# An antibody Fv against a domain of alpha-tectorin

The target is a domain of chicken alpha-tectorin (UniProt Q9YH85): ASCIVSGYGHYLTFDGFSFDFQSSCALVLCTTIHGACERSDTFPTFTVTVTAKNEDRDTSLACVVKQVEVEVFNYYIVIHRAYKYTVMINNERLYLPLKLGQGKVNIFAFGFHIVVETDFGLKVVYDWKTFLSVTIPRSFQNLTYGLCGRYNGNPDDDLVAAGGTPRFGVTDFVQSWAKRDTFCR

The starting Fv is: VH: QVQLVQSGAEVKKPGSSVKVSCKASGGTFSSYFMSWVRQAPGQGLEWIGGIIPSFGYANYNAKFQGRVTITVDKSTTTAYMELSSLRSEDTAVYFCARESGRSYSWGMDVWGQGTTVTVSS VL: DIQMTQSPSSLSASVGDRVTITCKASQSIDSYVAWYQQKPGKAPKFLIYAASSLQSGVPDRFSGSGSGTDFTLTISSLQPEDFATYFCQQSYDSPYTFGQGTKLEIK

Folding the sequences together gives this model.
Amino acid sequence: ASCIVSGYGHYLTFDGFSFDFQSSCALVLCTTIHGACERSDTFPTFTVTVTAKNEDRDTSLACVVKQVEVEVFNYYIVIHRAYKYTVMINNERLYLPLKLGQGKVNIFAFGFHIVVETDFGLKVVYDWKTFLSVTIPRSFQNLTYGLCGRYNGNPDDDLVAAGGTPRFGVTDFVQSWAKRDTFCR
Amino acid sequence: QVQLVQSGAEVKKPGSSVKVSCKASGGTFSSYFMSWVRQAPGQGLEWIGGIIPSFGYANYNAKFQGRVTITVDKSTTTAYMELSSLRSEDTAVYFCARESGRSYSWGMDVWGQGTTVTVSS
Amino acid sequence: DIQMTQSPSSLSASVGDRVTITCKASQSIDSYVAWYQQKPGKAPKFLIYAASSLQSGVPDRFSGSGSGTDFTLTISSLQPEDFATYFCQQSYDSPYTFGQGTKLEIK
Repeated sequence: ASCIVSGYGHYLTFDGFSFDFQSSCALVLCTTIHGACERSDTFPTFTVTVTAKNEDRDTSLACVVKQVEVEVFNYYIVIHRAYKYTVMINNERLYLPLKLGQGKVNIFAFGFHIVVETDFGLKVVYDWKTFLSVTIPRSFQNLTYGLCGRYNGNPDDDLVAAGGTPRFGVTDFVQSWAKRDTFCR
Repeated sequence: QVQLVQSGAEVKKPGSSVKVSCKASGGTFSSYFMSWVRQAPGQGLEWIGGIIPSFGYANYNAKFQGRVTITVDKSTTTAYMELSSLRSEDTAVYFCARESGRSYSWGMDVWGQGTTVTVSS
Repeated sequence: DIQMTQSPSSLSASVGDRVTITCKASQSIDSYVAWYQQKPGKAPKFLIYAASSLQSGVPDRFSGSGSGTDFTLTISSLQPEDFATYFCQQSYDSPYTFGQGTKLEIK
């Protein structure tokens, strides 16, 4: 299943629920780490975080994906649109392509896109502008949280906040998944 | 060897739509970035958009946004481009092309033979 | 969009001549430039990628150079089969954009 972020602050969850929201905060899109309890022994853990920014355009509201962060295994991967065809890996900037951990994580260009791919089936595709896709295998059903929802076939329960509490409004839901280490709206 | 074979020539009236197919053979279709490029008579090349078959994501040149749809059928290894609300200036040869190889953004190394689309009243 | 400005728009040359075609990008695009050859009625043929790398099967009389904004395609000794139109293309950003073409005619 795929979760999509597209221009204009549009989000489509793994279960097909869609919503619009514009924020400059770093937002947790998809994570297998939830609350105080984590089940790391059985499945690979990962977190994908997106940061959007409004670009000042004369004619329309433009919302770009400024930065994508992927935390997986012992790698902290930062992809920023200002530094195309490079990534930060654990605070070191490297040029594509990259093969980490003997193929556990592959990072490469695919046309004008960047792709992050893991050996367990996580795929992140980013066009350096407005499009971001996160794809996970079926084995992650019921194991994920964040703006991409629960991946349980039910779009009506995708709005689960950080900390495990359902939310009824999109604003509260999105803000609950904001990372709190910077000033943002 | 990788080959791209396109559907045949089309004659269309203004305001109608056209859908051009591009069947790939050889290689691994999921590893392609498939593009559509057109060339009006006596003119240069213009990129319309492209698609990653494994994800179904299409990216479009803003000039065509709202009038073009690019899709794939992975079971037949075929890409499609549909252009709607046709005008006389859409008369052109339409090419599909692929960009090969994970790890590269180098350009389109295999091209289809082209499909002539003529828009006239 | 990144504009690719190609010069000259046309060129006449004799067999054996050294021919140079240039392409300028409206912003830095590192080495993300491809060059194509197109003969009348045919699809473009991929010649050069990454500004300077020769595609397999392309004669070594073709070469490319440049990075940043200024790029050059050179044919070191023109052959009769090199009569064609040549295009540069940036592969750095969406949308892909092409130079307007250089028509190479044999004197």

The site is a stretch of β-sheet and its flanking loops. With each chain numbered sequentially, the heavy chain covers target Phe108, Phe110, His113, Val125 and Phe131, while the light chain meets target Lys84 and Tyr85. Target Phe112 sits between the chains, against heavy-chain Trp47 and light-chain Tyr96.

All structures and binding effects here are computed, not measured. Each trial mutates the baseline, the best design so far.

## CDR-H2 and the sheet

Trial 1 makes heavy-chain S35N+N59R. Ser35 in CDR-H1 has no stable target contact, while Asn59 in CDR-H2 rests on target Phe112 and hydrogen-bonds to Asp127. According to the prediction, the pair makes the binder no better or worse at holding the target. Arg59 adds a salt bridge to target Asp127 and reaches His113 and Phe131, but packing lost elsewhere, on target His113 and Gly111, may offset that. The baseline stays.

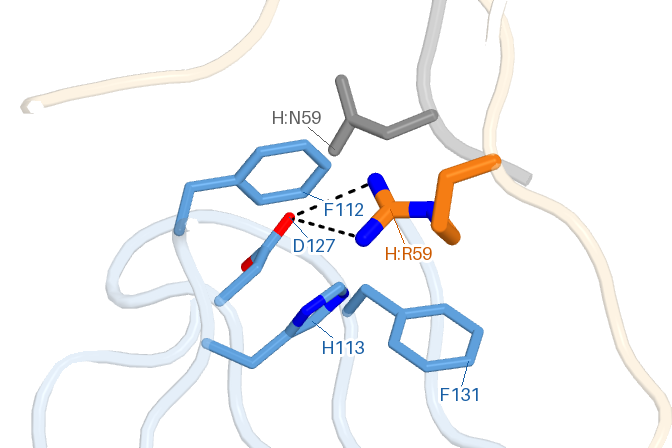
Heavy-chain N59R, with the old side chain gray, the new one orange, and target Phe112, His113, Asp127 and Phe131 blue. The close-ups each come from a single predicted structure, whose polar contacts are dashed; the text follows the consensus of the predictions, so the two can differ.

Trial 2 makes heavy-chain G27Y+G50A+S54E, at positions without lasting target contacts. The combination likely makes a far looser binder and is dropped. No reliable pose emerges, so contacts cannot explain the loss.

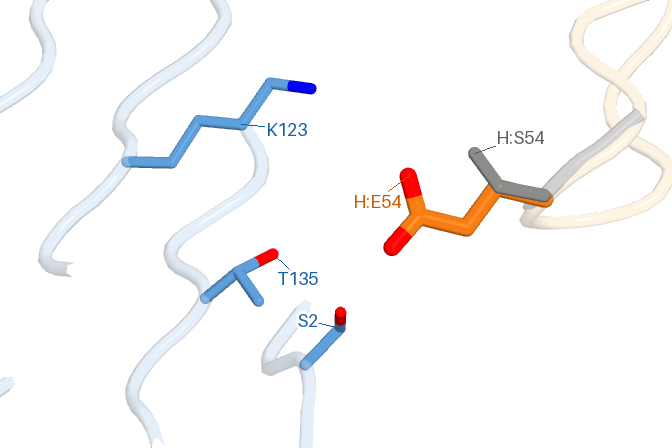
Heavy-chain S54E near target Ser2, Lys123 and Thr135, with the old binder laid onto the new pose.

Trial 3 tries heavy-chain F55W, enlarging a ring that lies against target Lys123 and Val125. In this mutant, predicted binding is preserved. Trp55 keeps that packing and hydrogen-bonds to target Thr135, apparently for little return, and the baseline stays.

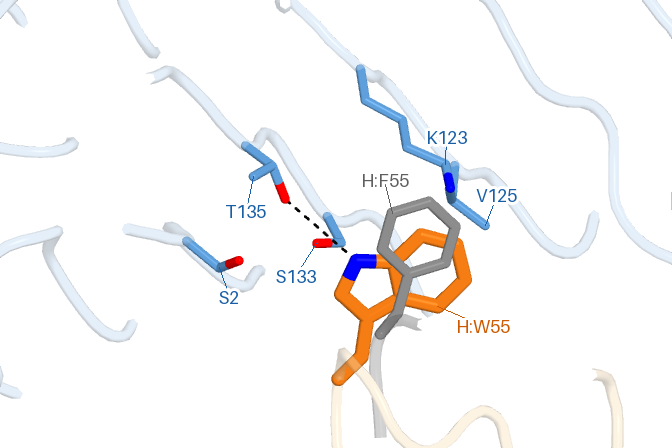
Heavy-chain F55W beside target Lys123, Val125, Ser133 and Thr135.

Trial 4 combines heavy-chain G27Y+S54E+Y57W+S105P with light-chain S94N. Heavy-chain Gly27 and Ser54 make no stable contact, Tyr57 lies on target His113 and Phe131, and CDR-H3 Ser105 meets target Gly111. Light-chain Ser94 touches target Phe112 and bonds through its backbone to Lys129. In the model, the variant looks like a better binder and becomes the baseline.

Heavy-chain Glu54 reaches target Phe110 and pairs with Lys123, although the like-charged Glu117 is close. Heavy-chain Trp57 extends to target Val125, and heavy-chain Pro105 meets target Tyr85. Light-chain Asn94 keeps only the packing, heavy-chain Tyr27 stays unengaged, and heavy-chain Ser103 loses its backbone bond to target Ala109. Broader packing may explain the gain, but no mutation is isolated. Since G27Y and S54E are tolerated here, G50A becomes the suspect in trial 2, perhaps for lack of room.

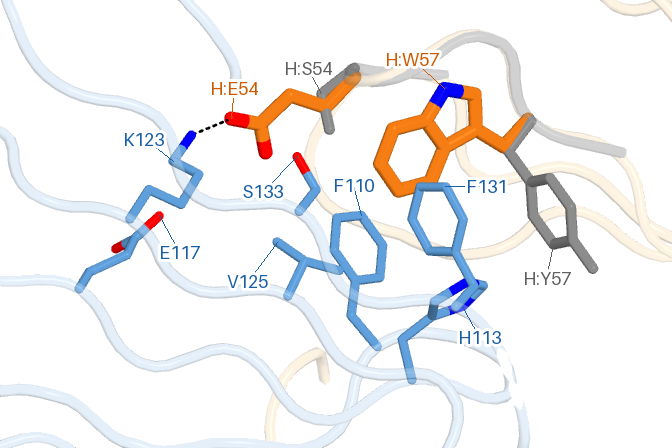
Heavy-chain Y57W+S54E among target Phe110, His113, Glu117, Lys123, Val125 and Phe131, with the old binder laid onto the new pose.

## CDR-H2 together with CDR-H3

Trial 5 makes heavy-chain P53I+E54I+P105L. Pro53 grazes target Phe110, Glu54 contacts target Phe110 and Lys123, and Pro105 rests on target Tyr85. With these mutations, the modelled hold loosens greatly, and they are discarded. There is no trustworthy pose to inspect, though removing prolines from both loops could plausibly disturb their shapes.

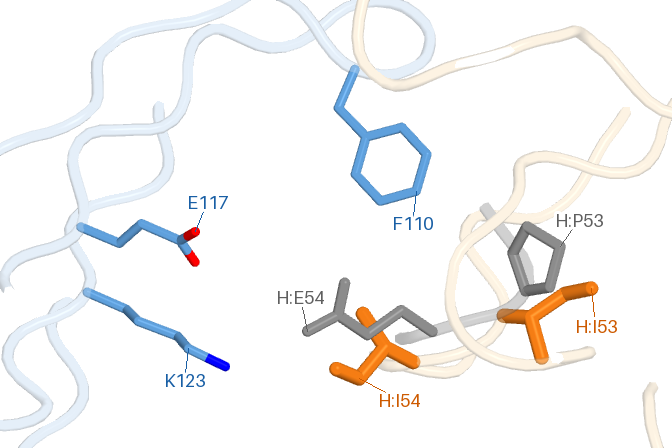
Heavy-chain P53I+E54I near target Phe110, Glu117 and Lys123.

Trial 6 makes heavy-chain W57Y+E99Y+W106Y. Trp57 covers target His113, Val125 and Phe131; in CDR-H3, Glu99 brushes target Gly111 and Trp106 has no regular partner. With these installed, the design is predicted to be probably an inferior binder, so the baseline stays.

The pose shifts, and Tyr57 retains only target Phe131. Tyr99 lands on target Phe112 while heavy-chain Asn59 and light-chain Asn94 lose it, suggesting that the new ring crowds an occupied site. A new salt bridge from light-chain Asp93 to target Arg81 seems not to compensate.

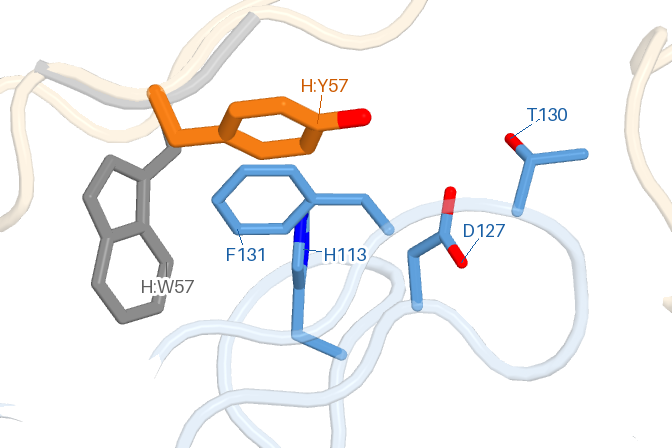
Heavy-chain W57Y near target His113, Asp127, Thr130 and Phe131, with the old binder laid onto the new pose.

Trial 7 makes heavy-chain F55W+W57Y+S100P+W106Y. Phe55 lies against target Lys123 and Val125, and Trp57 against target His113, Val125 and Phe131; neither CDR-H3 position holds the target. According to the prediction, this set makes the binder better at holding the target, and it becomes the baseline.

Trp55 now meets target Phe110 and Val115, and Tyr57 covers target Val125 and Phe131. Heavy-chain Arg102 gains target Phe110, and both it and neighbouring Ser103 form backbone hydrogen bonds with target Ala109. Heavy-chain Glu54 loses its salt bridge. Pro100 and Tyr106 make no stable contact but may help settle CDR-H3 against the strand. W57Y and W106Y also appeared in trial 6, which points tentatively to E99Y as the trouble there.

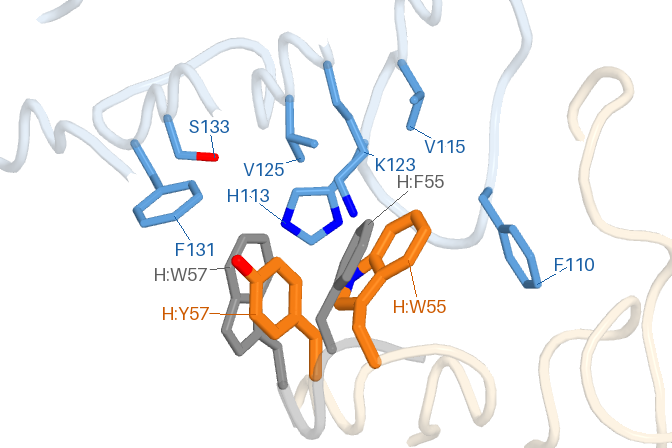
Heavy-chain F55W+W57Y over target Phe110, His113, Val115, Lys123, Val125 and Phe131.

## CDR-L3 and the heavy-chain loops

Trial 8 tries light-chain S91L, at a CDR-L3 residue that just brushes target Tyr85. It likely leaves the binder neither tighter nor looser, and is not kept. Leu91 is equally peripheral. Heavy-chain Trp55 gains target Phe108, perhaps balanced by heavy-chain Phe33 leaving target Phe112 and light-chain Tyr92 losing its backbone bond to target Lys84.

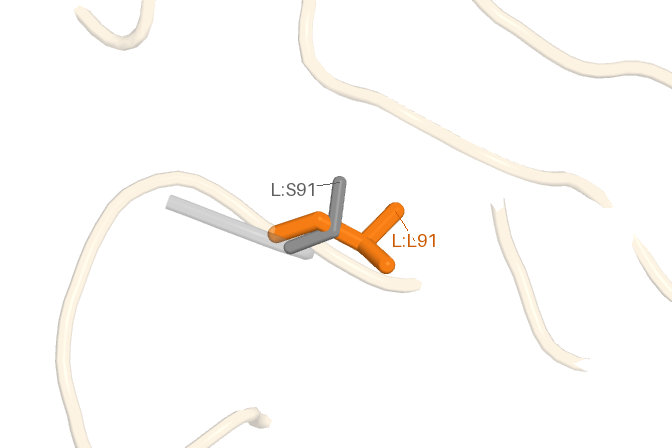
Light-chain S91L, with no target residue close enough to draw.

Trial 9 makes heavy-chain W55F+G107Y. Trp55 sits on target Phe110 and Val115, while Gly107 in CDR-H3 has no lasting contact. In this mutant, predicted binding is diminished, and the baseline stays.

Phe55 lies on target Val115, Lys123 and Val125, and Tyr107 finds no partner. Heavy-chain Glu54 recovers its salt bridge and Tyr106 reaches target Tyr85, but CDR-H3 loses target Phe110 and its backbone bonds to Ala109. That lost pairing is a plausible cause, and either mutation could be responsible.

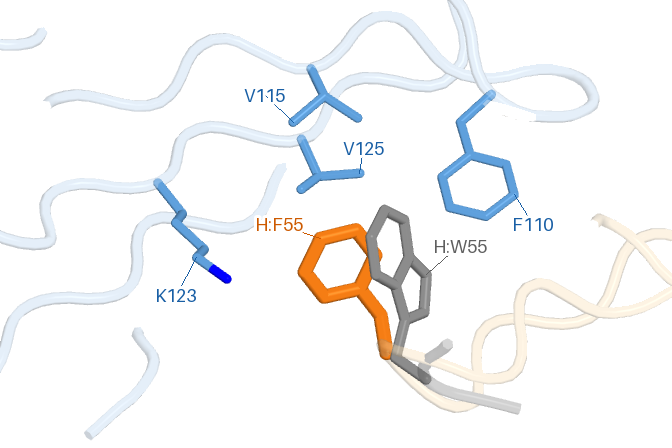
Heavy-chain W55F beside target Phe110, Val115, Lys123 and Val125.

Trial 10 combines heavy-chain S31D+A58T with light-chain S91L. Ser31 in CDR-H1 grazes target Phe110, Ala58 in CDR-H2 has no stable contact, and Ser91 brushes target Tyr85. The variant looks like a better binder in the model and becomes the baseline.

The new side chains make only glancing contacts: Asp31 with target Phe110, Thr58 with target His113, and Leu91 with target Tyr85 and Phe112. The trades of trial 8 recur, but now heavy-chain Tyr57 also reaches target Ser133, and heavy-chain Asn59 bonds to the backbone of target Phe112. As S91L alone was neutral, the heavy-chain pair probably contributes, perhaps by adjusting the residues flanking Thr58.

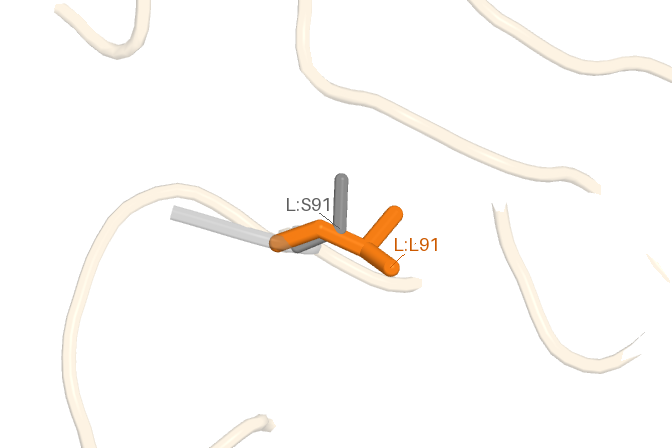
Light-chain S91L, with no target residue within drawing distance.

## Around target Phe108 and Phe110

Trial 11 makes heavy-chain W55F+Y106L. Trp55 now contacts target Phe108, Val115 and Lys123, while heavy-chain Tyr106 has no consistent partner. With this pair, the computed hold loosens slightly, and the baseline stays. Phe55 touches target Lys123 and Val125, and Leu106 remains unengaged. Heavy-chain Glu54 regains its salt bridge, but Tyr57 in the same loop loses target His113. Thinner coverage of the sheet may be the cost.

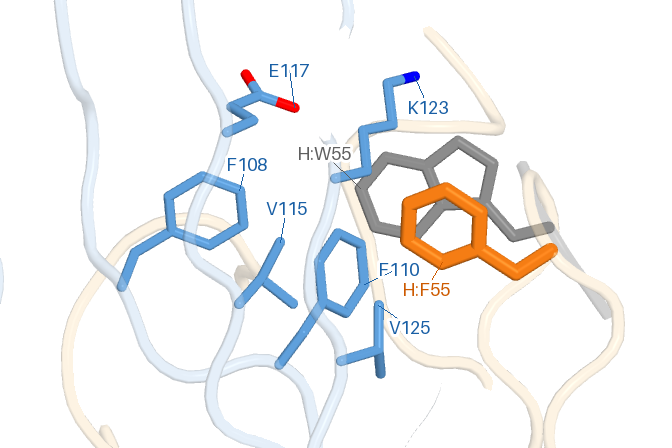
Heavy-chain W55F among target Phe108, Phe110, Val115, Glu117, Lys123 and Val125.

Trial 12 tries heavy-chain Y32W, at a CDR-H1 ring that skims target Phe110. With it installed, the design is expected to prove an equivalent binder, and the baseline stays. Trp32 still only skims that ring. Heavy-chain Trp55 gains target Phe110 while heavy-chain Tyr57 loses target His113 and Ser133, changes that may cancel.

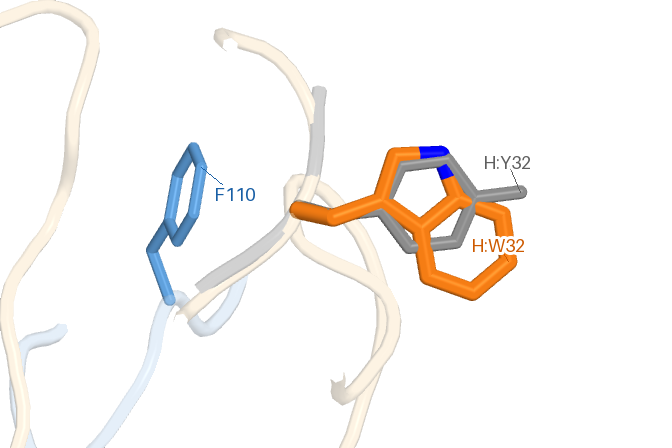
Heavy-chain Y32W beside target Phe110.

Trial 13 makes heavy-chain W55F+Y106L+G107A. Of these positions, only Trp55 holds the target, at Phe108, Val115 and Lys123. According to the prediction, the set makes the binder slightly worse at holding the target, and it is dropped.

Phe55 gives up target Phe108, and the new CDR-H3 side chains find no partners. Heavy-chain Tyr57 loses target Ser133, and heavy-chain Asn59 loses its bonds to target Phe112 and His113. These losses seem to outweigh the recovered contacts, which again include the heavy-chain Glu54 salt bridge.

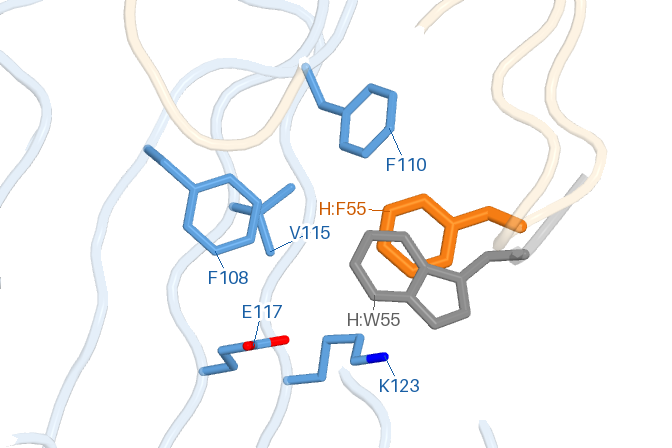
Heavy-chain W55F near target Phe108, Phe110, Val115, Glu117 and Lys123.

Trial 14 tries heavy-chain R102K. This CDR-H3 arginine lies across target Phe108 and Phe110, pairs its backbone with Ala109 and forms a salt bridge with Glu117. The mutation likely makes the binder neither tighter nor looser, and arginine stays. Lys102 keeps everything but the salt bridge, suggesting that packing and backbone pairing matter more here.

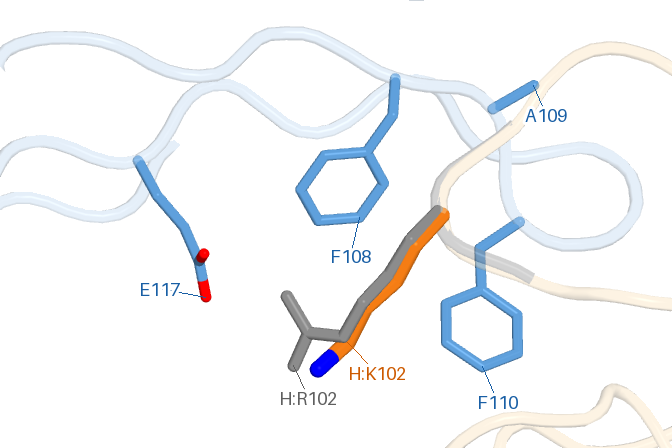
Heavy-chain R102K against target Phe108, Ala109, Phe110 and Glu117.

## The whole interface

The best design comes from trial 10 and is predicted to bind far better than the start, with a confidently modelled interface. It carries heavy-chain G27Y+S31D+S54E+F55W+A58T+S100P+S105P+W106Y and light-chain S91L+S94N.

Its sequence is: VH: QVQLVQSGAEVKKPGSSVKVSCKASGYTFSDYFMSWVRQAPGQGLEWIGGIIPEWGYTNYNAKFQGRVTITVDKSTTTAYMELSSLRSEDTAVYFCAREPGRSYPYGMDVWGQGTTVTVSS VL: DIQMTQSPSSLSASVGDRVTITCKASQSIDSYVAWYQQKPGKAPKFLIYAASSLQSGVPDRFSGSGSGTDFTLTISSLQPEDFATYFCQQLYDNPYTFGQGTKLEIK

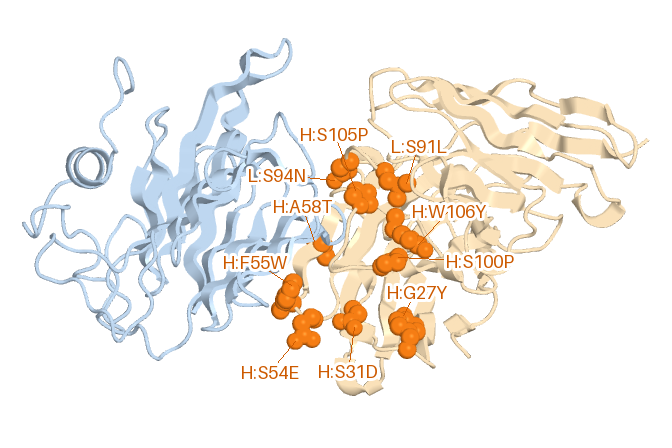
The final complex, with the target pale blue, the binder pale orange, and side chains that differ from the start as orange spheres.

The predictions favor aromatic coverage of the sheet. Heavy-chain Trp55 covers target Phe108, Val115 and Lys123, and heavy-chain Tyr57 covers target His113, Val125, Phe131 and Ser133. The preference for Trp55 appears to depend on context: it was neutral alone, and every return to phenylalanine fared worse but included other mutations.

In CDR-H3, they favor a long side chain, arginine or lysine, at position 102, backbone pairing with target Ala109, and keeping the prolines at 100 and 105, though neither proline was tested alone. Target Phe112 suits its enclosure by heavy-chain Trp47 and Asn59 and light-chain Asn94 and Tyr96. Target Lys84 and Tyr85 suit the rings of light-chain Tyr32 and Tyr92 and the charge of light-chain Asp93.

The predictions argue against trading packing or backbone bonds for salt bridges. More tentatively, they discourage enlarging heavy-chain Gly50, putting a ring at heavy-chain 99, or replacing heavy-chain Pro53, Glu54 and Pro105 together with branched hydrophobic residues.